The starting design is a nanobody (VHH) set against a mostly helical face of its target, a DUF2007 domain-containing protein from Bacteroidota. All three CDR loops and part of the framework take part in the interface.

Target sequence: MKNSDEITLLYTCSEIDAQVIKDMLEENQIGAMVINSMNSGLVAGFSGGLQGIESKVFVAEKDIDKAKEILEEFKNSLSTES

Starting nanobody: QVQLQESGGGLVQSGGSLRLSCAASRNIRILIIVGWYRQAPGNQRELVASILNSGVTNYVDSVKGRFTISRDIAENTVYLQMNSLNPEDTAVYYCKGRQLIRRRLIDYWGKGTQVTVSS

Backbone model:
């Protein structure tokens, strides 16, 4: 049986972008949880890269389809700045 | 700076229909989302329906099947068609638009239009 309250990963992005996405989701009554971590894509920072904040945005499984629509609107608004 | 102005409110009998309009002072395509909110006396303002710049719509459960949000880009106007109204829909209805500038959301609110549904 599907558990509609189970959370799933929506998107991984910067902390600034995650807060914008979370605000957009919550306006549309979609609960969002943002988990911040040190940039886990850097191999311990030894490779000379800069450390950064990586944010993961989670939503309930029941909301994932609508959340993806909102995420695409966010992405499209950024791509028009070329 | 975007200015939003609602119209179309009024008194209507239960079971009736109204169409609300939200006219924008600038091209509505700069708003990544436009929504209708309502506030009944003694309650907090609540979302009713929203439309993304892409055209995707969202509705709260209490209005699904009765209300339709739409837009006319040429007229810079977003509409809320409200059918099968009941007294619980009585509220001031507000239009809200959101603009994304430099990764910040900027909100614009209309002044509201009264909808009264008599039994």

Residues are numbered sequentially along each chain, not by an antibody scheme. Every structure and outcome here is a computer prediction, and none has been confirmed by experiment.

The binder's Tyr37, Lys96 and Arg98 converge on target Glu27, while its Ser50 and Asn58 hydrogen bond to target Asn28. Other CDR2 residues lie along target Lys66, Glu69, Ile70 and Glu73. Binder Ile32, Leu100 and Leu105 cover nonpolar target residues (Met24, Phe74 and Val20, respectively), and binder Arg103 pairs with target Asp17. Each step makes one or more swaps in the baseline, the best design so far.

Step 1 combines Leu100Asn and Leu105Ile in CDR3, and the pair is expected to reduce affinity. In the baseline, binder Leu100 rests on target Phe74, and Leu105 on target Val20 and Asp23. The variant cannot be placed reliably, so its contacts are unknown. A polar amide may be a poor partner for an aromatic ring, but either swap could be responsible. Both leucines stay.

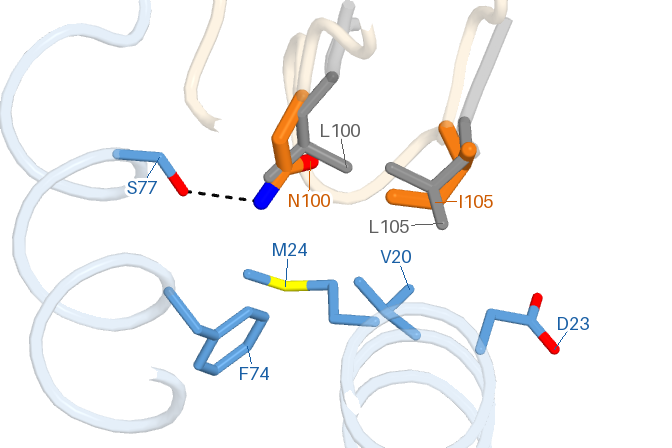
Leu100Asn and Leu105Ile near target Val20, Met24 and Phe74, with old side chains in gray, new ones in orange and target residues in blue. Each close-up shows one of several predicted models, with close polar atoms joined by dashes; the description keeps to bonds found in a majority of the models.

Step 2, Thr57Asp in CDR2, ranks about level with the baseline. The threonine's backbone hydrogen bonds to target Lys66, whereas aspartate makes no lasting contact, and a hydrogen bond from binder Ser54 to target Glu73 also goes. These bonds appear to contribute little here. The swap is not kept.

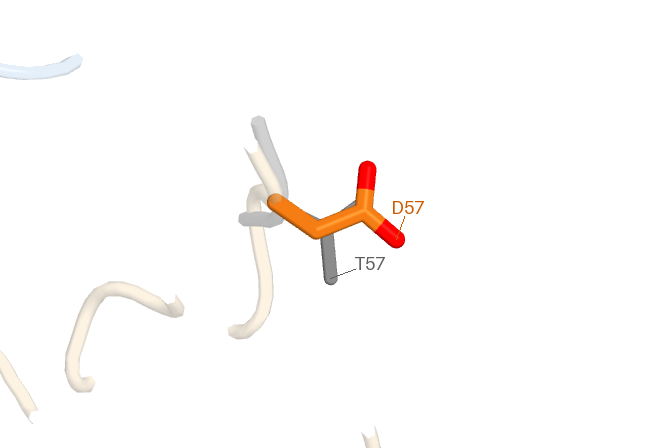
Thr57Asp, with no target residue near enough to draw.

Step 3 makes Leu100Met, which is computed to be favorable. Leucine touches target Phe74, and methionine keeps that contact while extending to target Ser77. Its longer, unbranched chain is still nonpolar and plausibly spreads better over this helix. Met100 enters the baseline.

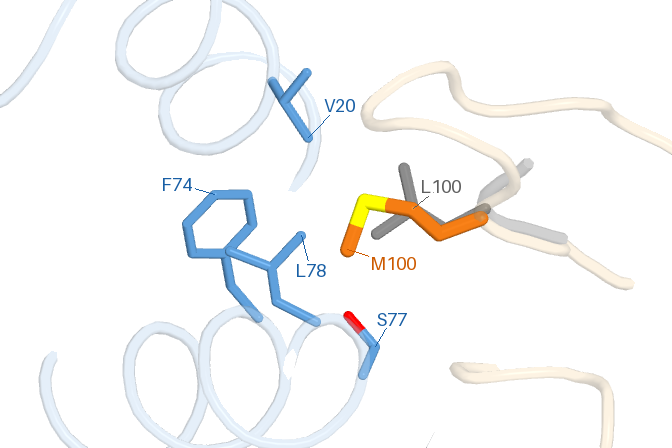
Leu100Met beside target Val20, Phe74, Ser77 and Leu78.

Step 4 pairs Ile33Met in CDR1 with Asn58Thr in CDR2, and together they are expected to enhance affinity greatly. Isoleucine only grazes target Glu27 and Asn28, while methionine settles against Glu27. Threonine gives up the asparagine's hydrogen bond to target Asn28 and merely brushes that residue and target Lys66. Elsewhere, binder Val56 gains contact with target Lys66, and binder Leu105 with target Met24. A closer overall fit may outweigh the lost bond, though neither swap can be credited alone. Both are carried forward.

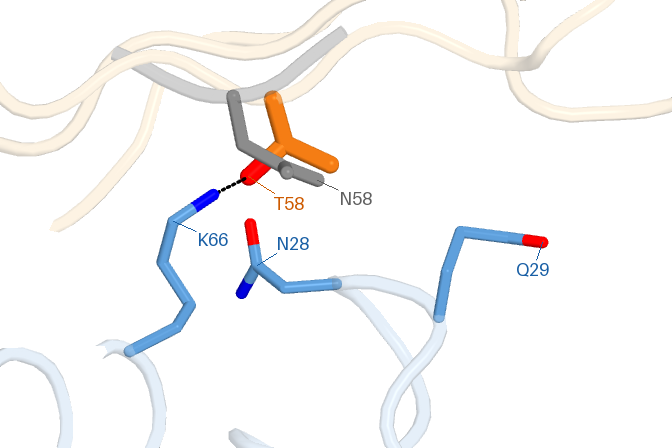
Asn58Thr with target Asn28, Gln29 and Lys66.

In step 5, Ser50Thr in CDR2 is computed to be roughly neutral. Both side chains carry a hydroxyl, and both residues hydrogen bond to target Asn28. The extra methyl group seems to be tolerated without adding anything, so Ser50 remains.

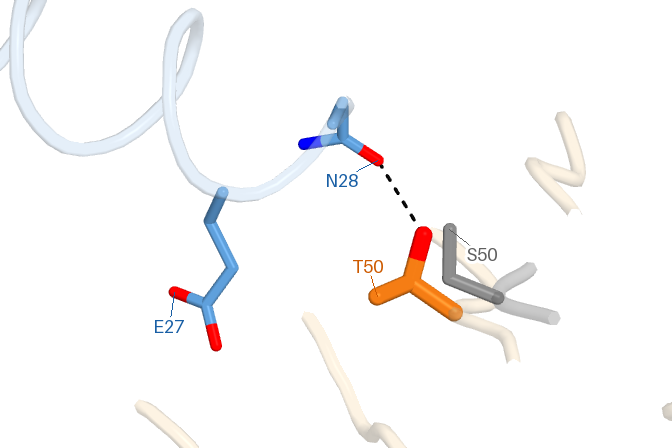
Ser50Thr next to target Glu27 and Asn28.

Step 6 tries Asn53Lys in CDR2, and the design ranks lower. A positive charge near target Glu73 looks attractive, but lysine, like asparagine, only skims it and forms no salt bridge. Meanwhile binder Ile32, Val56 and Met100 lose their respective contacts with target Met24, Lys66 and Leu78. The cost may come from this loosening elsewhere, and Asn53 stays.

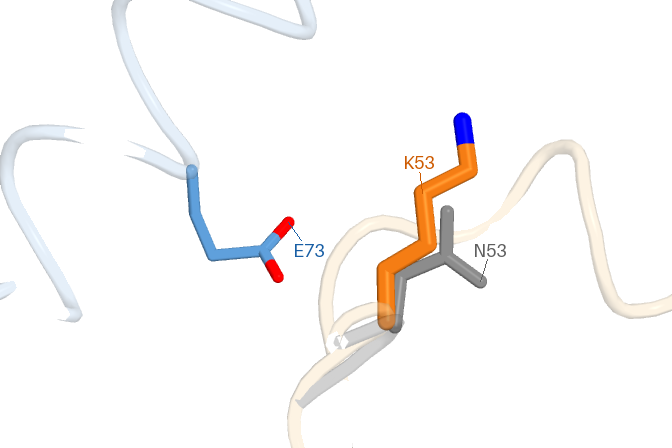
Asn53Lys and target Glu73.

Step 7 introduces Thr58Leu and Leu105Trp, a combination computed to be strongly unfavorable. Leu58 presses against target Asn28, Lys66 and Ile70, where threonine made only glancing contact, and Trp105 covers the same target Val20, Asp23 and Met24 as the leucine it replaces. However, binder Val56 and Thr57 let go of target Lys66, and binder Arg98 loses its salt bridge to target Asp23. The added bulk probably displaces useful neighbors, although the two effects cannot be separated. Neither swap is kept.

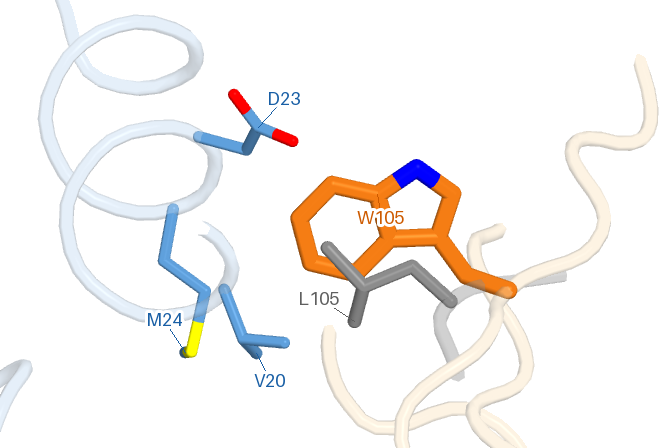
Leu105Trp over target Val20, Asp23 and Met24.

With Ser50Ile, step 8 is expected to reduce affinity sharply. No trustworthy bound arrangement emerges, so the explanation rests on chemistry. Serine and threonine both bond to target Asn28, while isoleucine is larger and has no hydroxyl. This position seems to need a small polar side chain, and it keeps its serine.

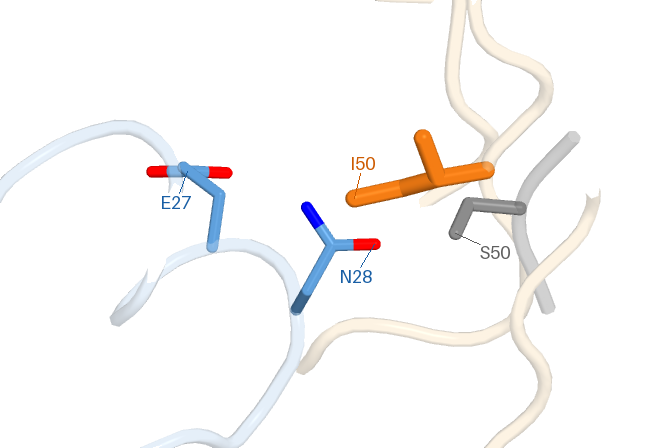
Ser50Ile with target Glu27 and Asn28.

Step 9 brings Ile30Phe in CDR1 and Lys96Arg in CDR3, and the result ranks lower. Position 30 has no stable hold on the target in either form, and arginine preserves the lysine's salt bridge to target Glu27. Binder Thr58 gains a hydrogen bond to target Asn28, and Met100 trades target Leu78 for Val20, but binder Val56 and Arg103 lose packing against target Lys66 and Asp17. These mixed changes give no clear cause. The baseline stands.

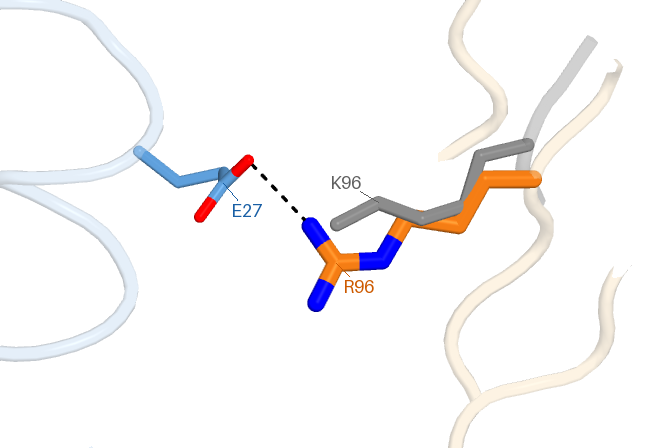
Lys96Arg facing target Glu27.

Step 10, Met100Leu, is computed to be unfavorable. In this baseline methionine spans target Phe74, Ser77 and Leu78, and the restored leucine falls short of Leu78. As in step 3, wider coverage of the patch is the likely advantage, and Met100 is retained.

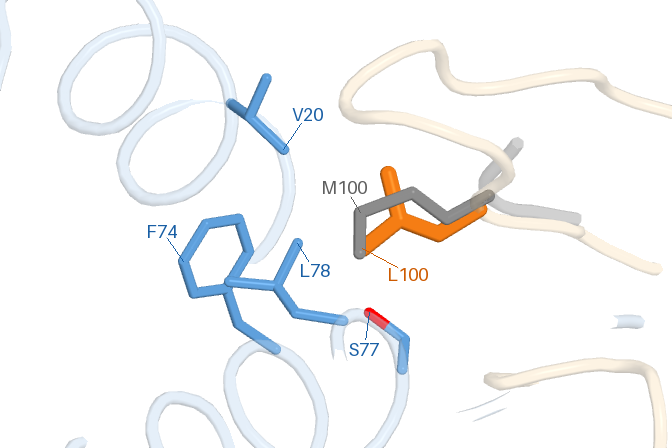
Met100Leu among target Val20, Phe74, Ser77 and Leu78.

Step 11 joins Ile32Tyr in CDR1 to Arg98Leu in CDR3, and this design ranks far lower. Tyrosine keeps the isoleucine's contact with target Met24 and adds target Glu73. Leucine still leans on target Glu27 but cannot replace the arginine's salt bridges to target Asp23 and Glu27. Binder Met100 gains some contact, yet Ser50, Leu52 and Thr57 in CDR2 lose their links to target Asn28, Ile70 and Lys66. Lost charge pairing and a shifted CDR2 may both contribute. Both swaps are dropped.

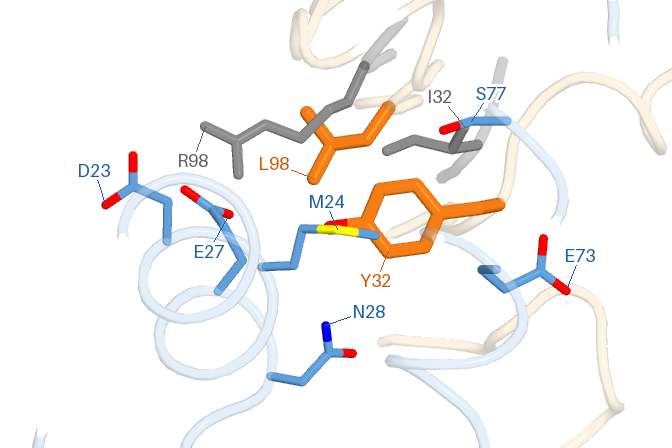
Ile32Tyr and Arg98Leu with target Asp23, Met24, Glu27 and Glu73.

In step 12, Asp107Ala in CDR3 is expected to enhance affinity. Neither residue touches the target consistently, so the effect appears indirect. Binder Met33 now reaches target Met24, Thr58 hydrogen bonds to target Asn28, and Met100 exchanges target Leu78 for Val20, while binder Arg103 loses packing against target Asp17. Removing a negative charge may suit this acidic target face or let the loop settle differently, but the contacts do not decide the matter. Ala107 joins the baseline.

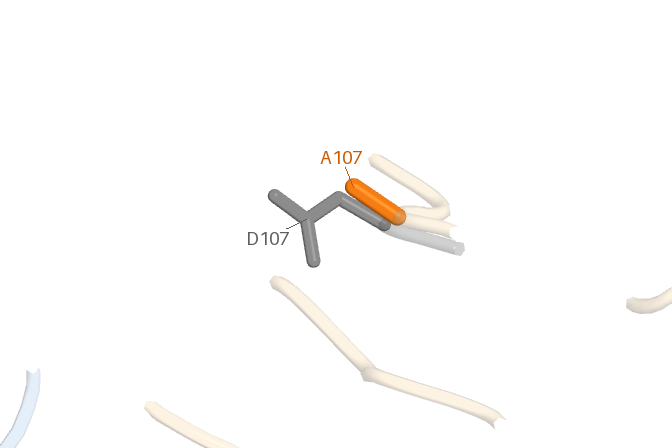
Asp107Ala, with no target residue within drawing range.

Step 13, Ser54Ala in CDR2, leaves the ranking essentially unchanged. Alanine loses the side-chain hydrogen bond to target Glu73 and keeps the one made by the backbone. The hydroxyl seems dispensable, perhaps because water satisfies the glutamate equally well. The baseline keeps Ser54.

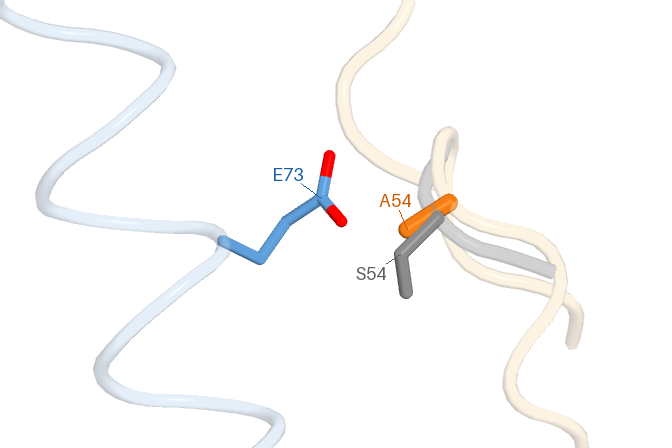
Ser54Ala beside target Glu73.

Step 14 makes Met33Asn, which ranks lower. Methionine lies against target Met24 and Glu27, whereas the shorter asparagine offers only a hydrogen bond to Glu27. That glutamate already has polar partners, so another presumably fails to repay the lost nonpolar contact. Met33 stays.

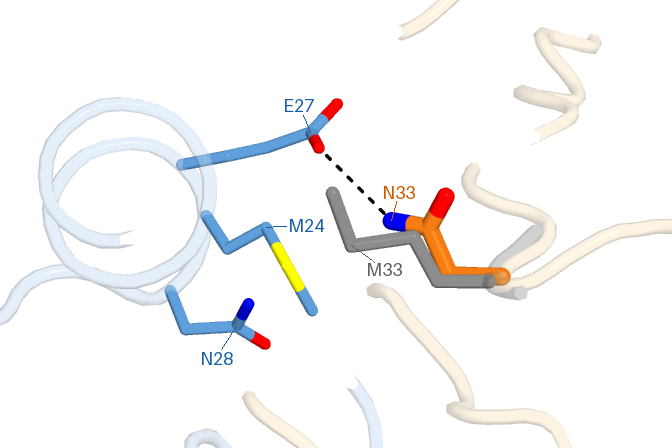
Met33Asn near target Met24, Glu27 and Asn28.

For Lys96Tyr in step 15, the computed effect is strongly unfavorable. Lysine lies along target Glu27 and forms a salt bridge with it, and tyrosine replaces this with a hydrogen bond. Binder Tyr37 also loses its hold on that glutamate, and binder Arg98 its bridge to target Asp23. A bulky, uncharged ring appears to disrupt the surrounding polar network, so the lysine is kept.

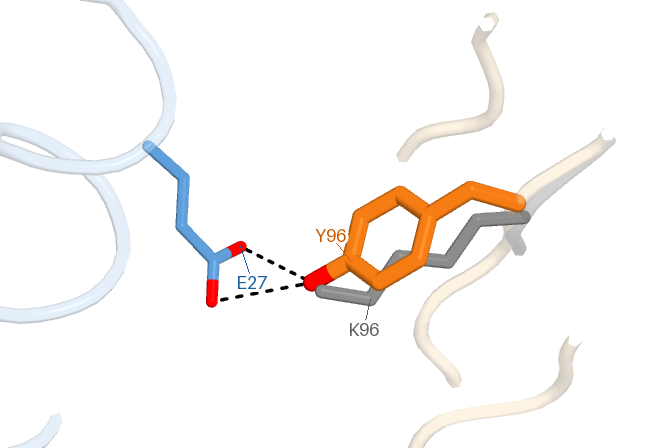
Lys96Tyr and target Glu27.

Step 16 repeats Met100Leu, now alongside Ala107, and expected affinity is about the same. Leucine matches the methionine's contacts with target Val20, Phe74 and Ser77 and also reaches Leu78, while binder Arg103 regains packing against target Asp17. Methionine's advantage thus seems to depend on context, fading when leucine can cover the patch too. The baseline is unchanged.

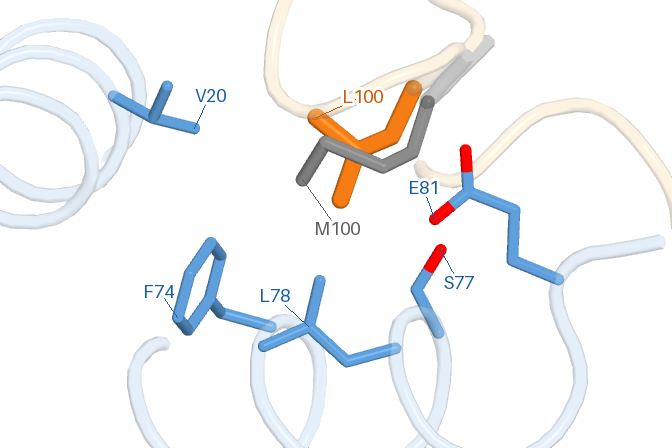
Met100Leu with target Val20, Phe74, Ser77, Leu78 and Glu81.

Step 17, Met33Glu, is expected to reduce affinity. Glutamate hydrogen bonds to target Asn28, but it gives up the methionine's packing on target Met24 and Glu27 and puts a negative charge beside the latter. Binder Arg98 loses its salt bridge to target Glu27, and Leu105 its contact with target Met24. As with asparagine, lost nonpolar contact is a likely cost, here joined by repulsion. The swap is discarded.

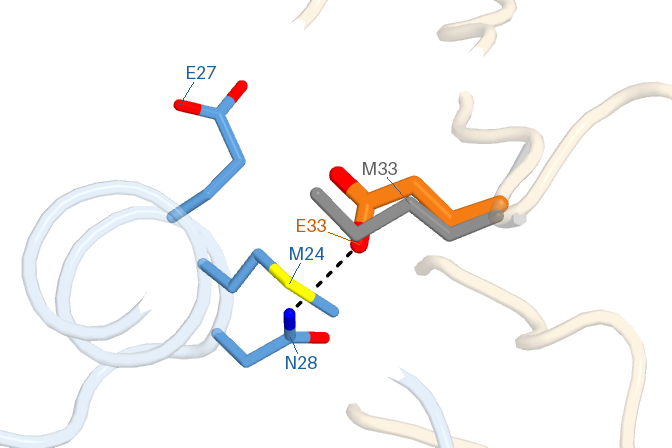
Met33Glu beside target Met24, Glu27 and Asn28.

Step 18 takes Arg98Leu alone, and it is computed to be unfavorable. Leucine still touches target Glu27, but the salt bridges to target Asp23 and Glu27 disappear. Binder Arg103 gains contact with target Ile16 and Asp17, while Met33 and Tyr37 lose packing against target Met24 and Glu27. The arginine's charge probably matters in its own right. The larger drop in step 11 may also reflect Tyr32, though the baselines differ. Arg98 remains.

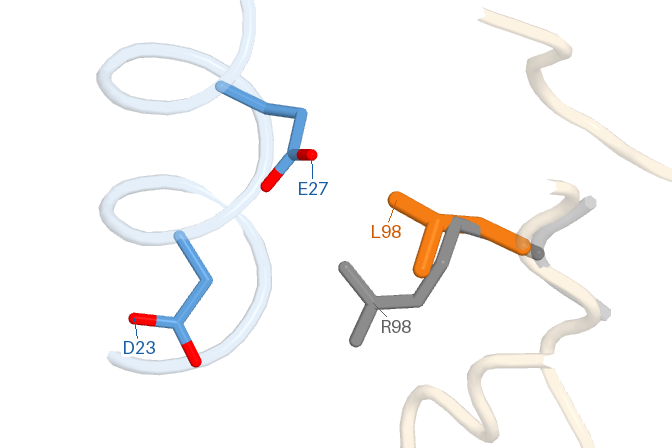
Arg98Leu facing target Asp23 and Glu27.

The best design overall is the baseline from step 12, carrying Ile33Met, Asn58Thr, Leu100Met and Asp107Ala. It ranks far higher than the start, and its interface is predicted with moderate confidence.

Final nanobody: QVQLQESGGGLVQSGGSLRLSCAASRNIRILIMVGWYRQAPGNQRELVASILNSGVTTYVDSVKGRFTISRDIAENTVYLQMNSLNPEDTAVYYCKGRQMIRRRLIAYWGKGTQVTVSS

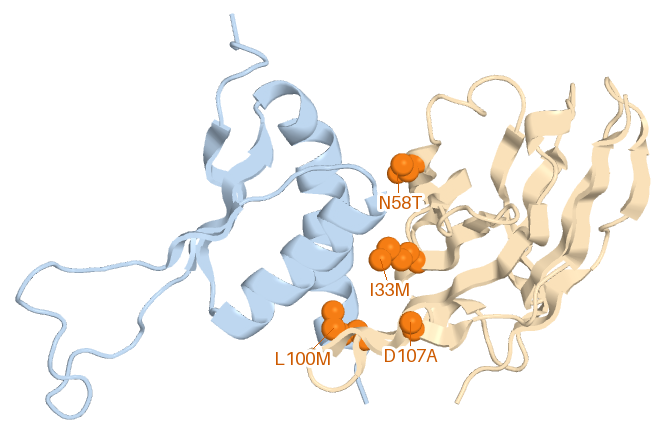
The final complex, with the target in pale blue, the binder in pale orange and side chains that differ from the start as orange spheres.

Against this target, the predictions favor a binder that meets the acidic Asp23 and Glu27 with positive charge. Binder Lys96 and Arg98 supply it, supported by Tyr37, and the uncharged replacement tried at each ranks lower. For the target's nonpolar surface at Val20, Met24 and Phe74, they favor flexible hydrophobic side chains: methionine at binder position 33, and methionine at 100, where leucine draws level only alongside Ala107. Binder Ile32 and Leu105 complete this cover, though neither was varied alone. Opposite target Asn28, the preference is for small hydroxyl-bearing residues, serine or threonine at binder position 50 and threonine at 58, whose benefit is seen only together with Met33. Alanine is favored over aspartate at 107, while the side chains at 54 and 57 seem to matter little.

The predictions argue against a short polar or acidic residue at binder position 33, a larger nonpolar one at 50, lysine at 53, and added bulk at 58 and 105 together. A new contact is no guarantee of a predicted gain, especially when it costs the salt bridges and packing already in place.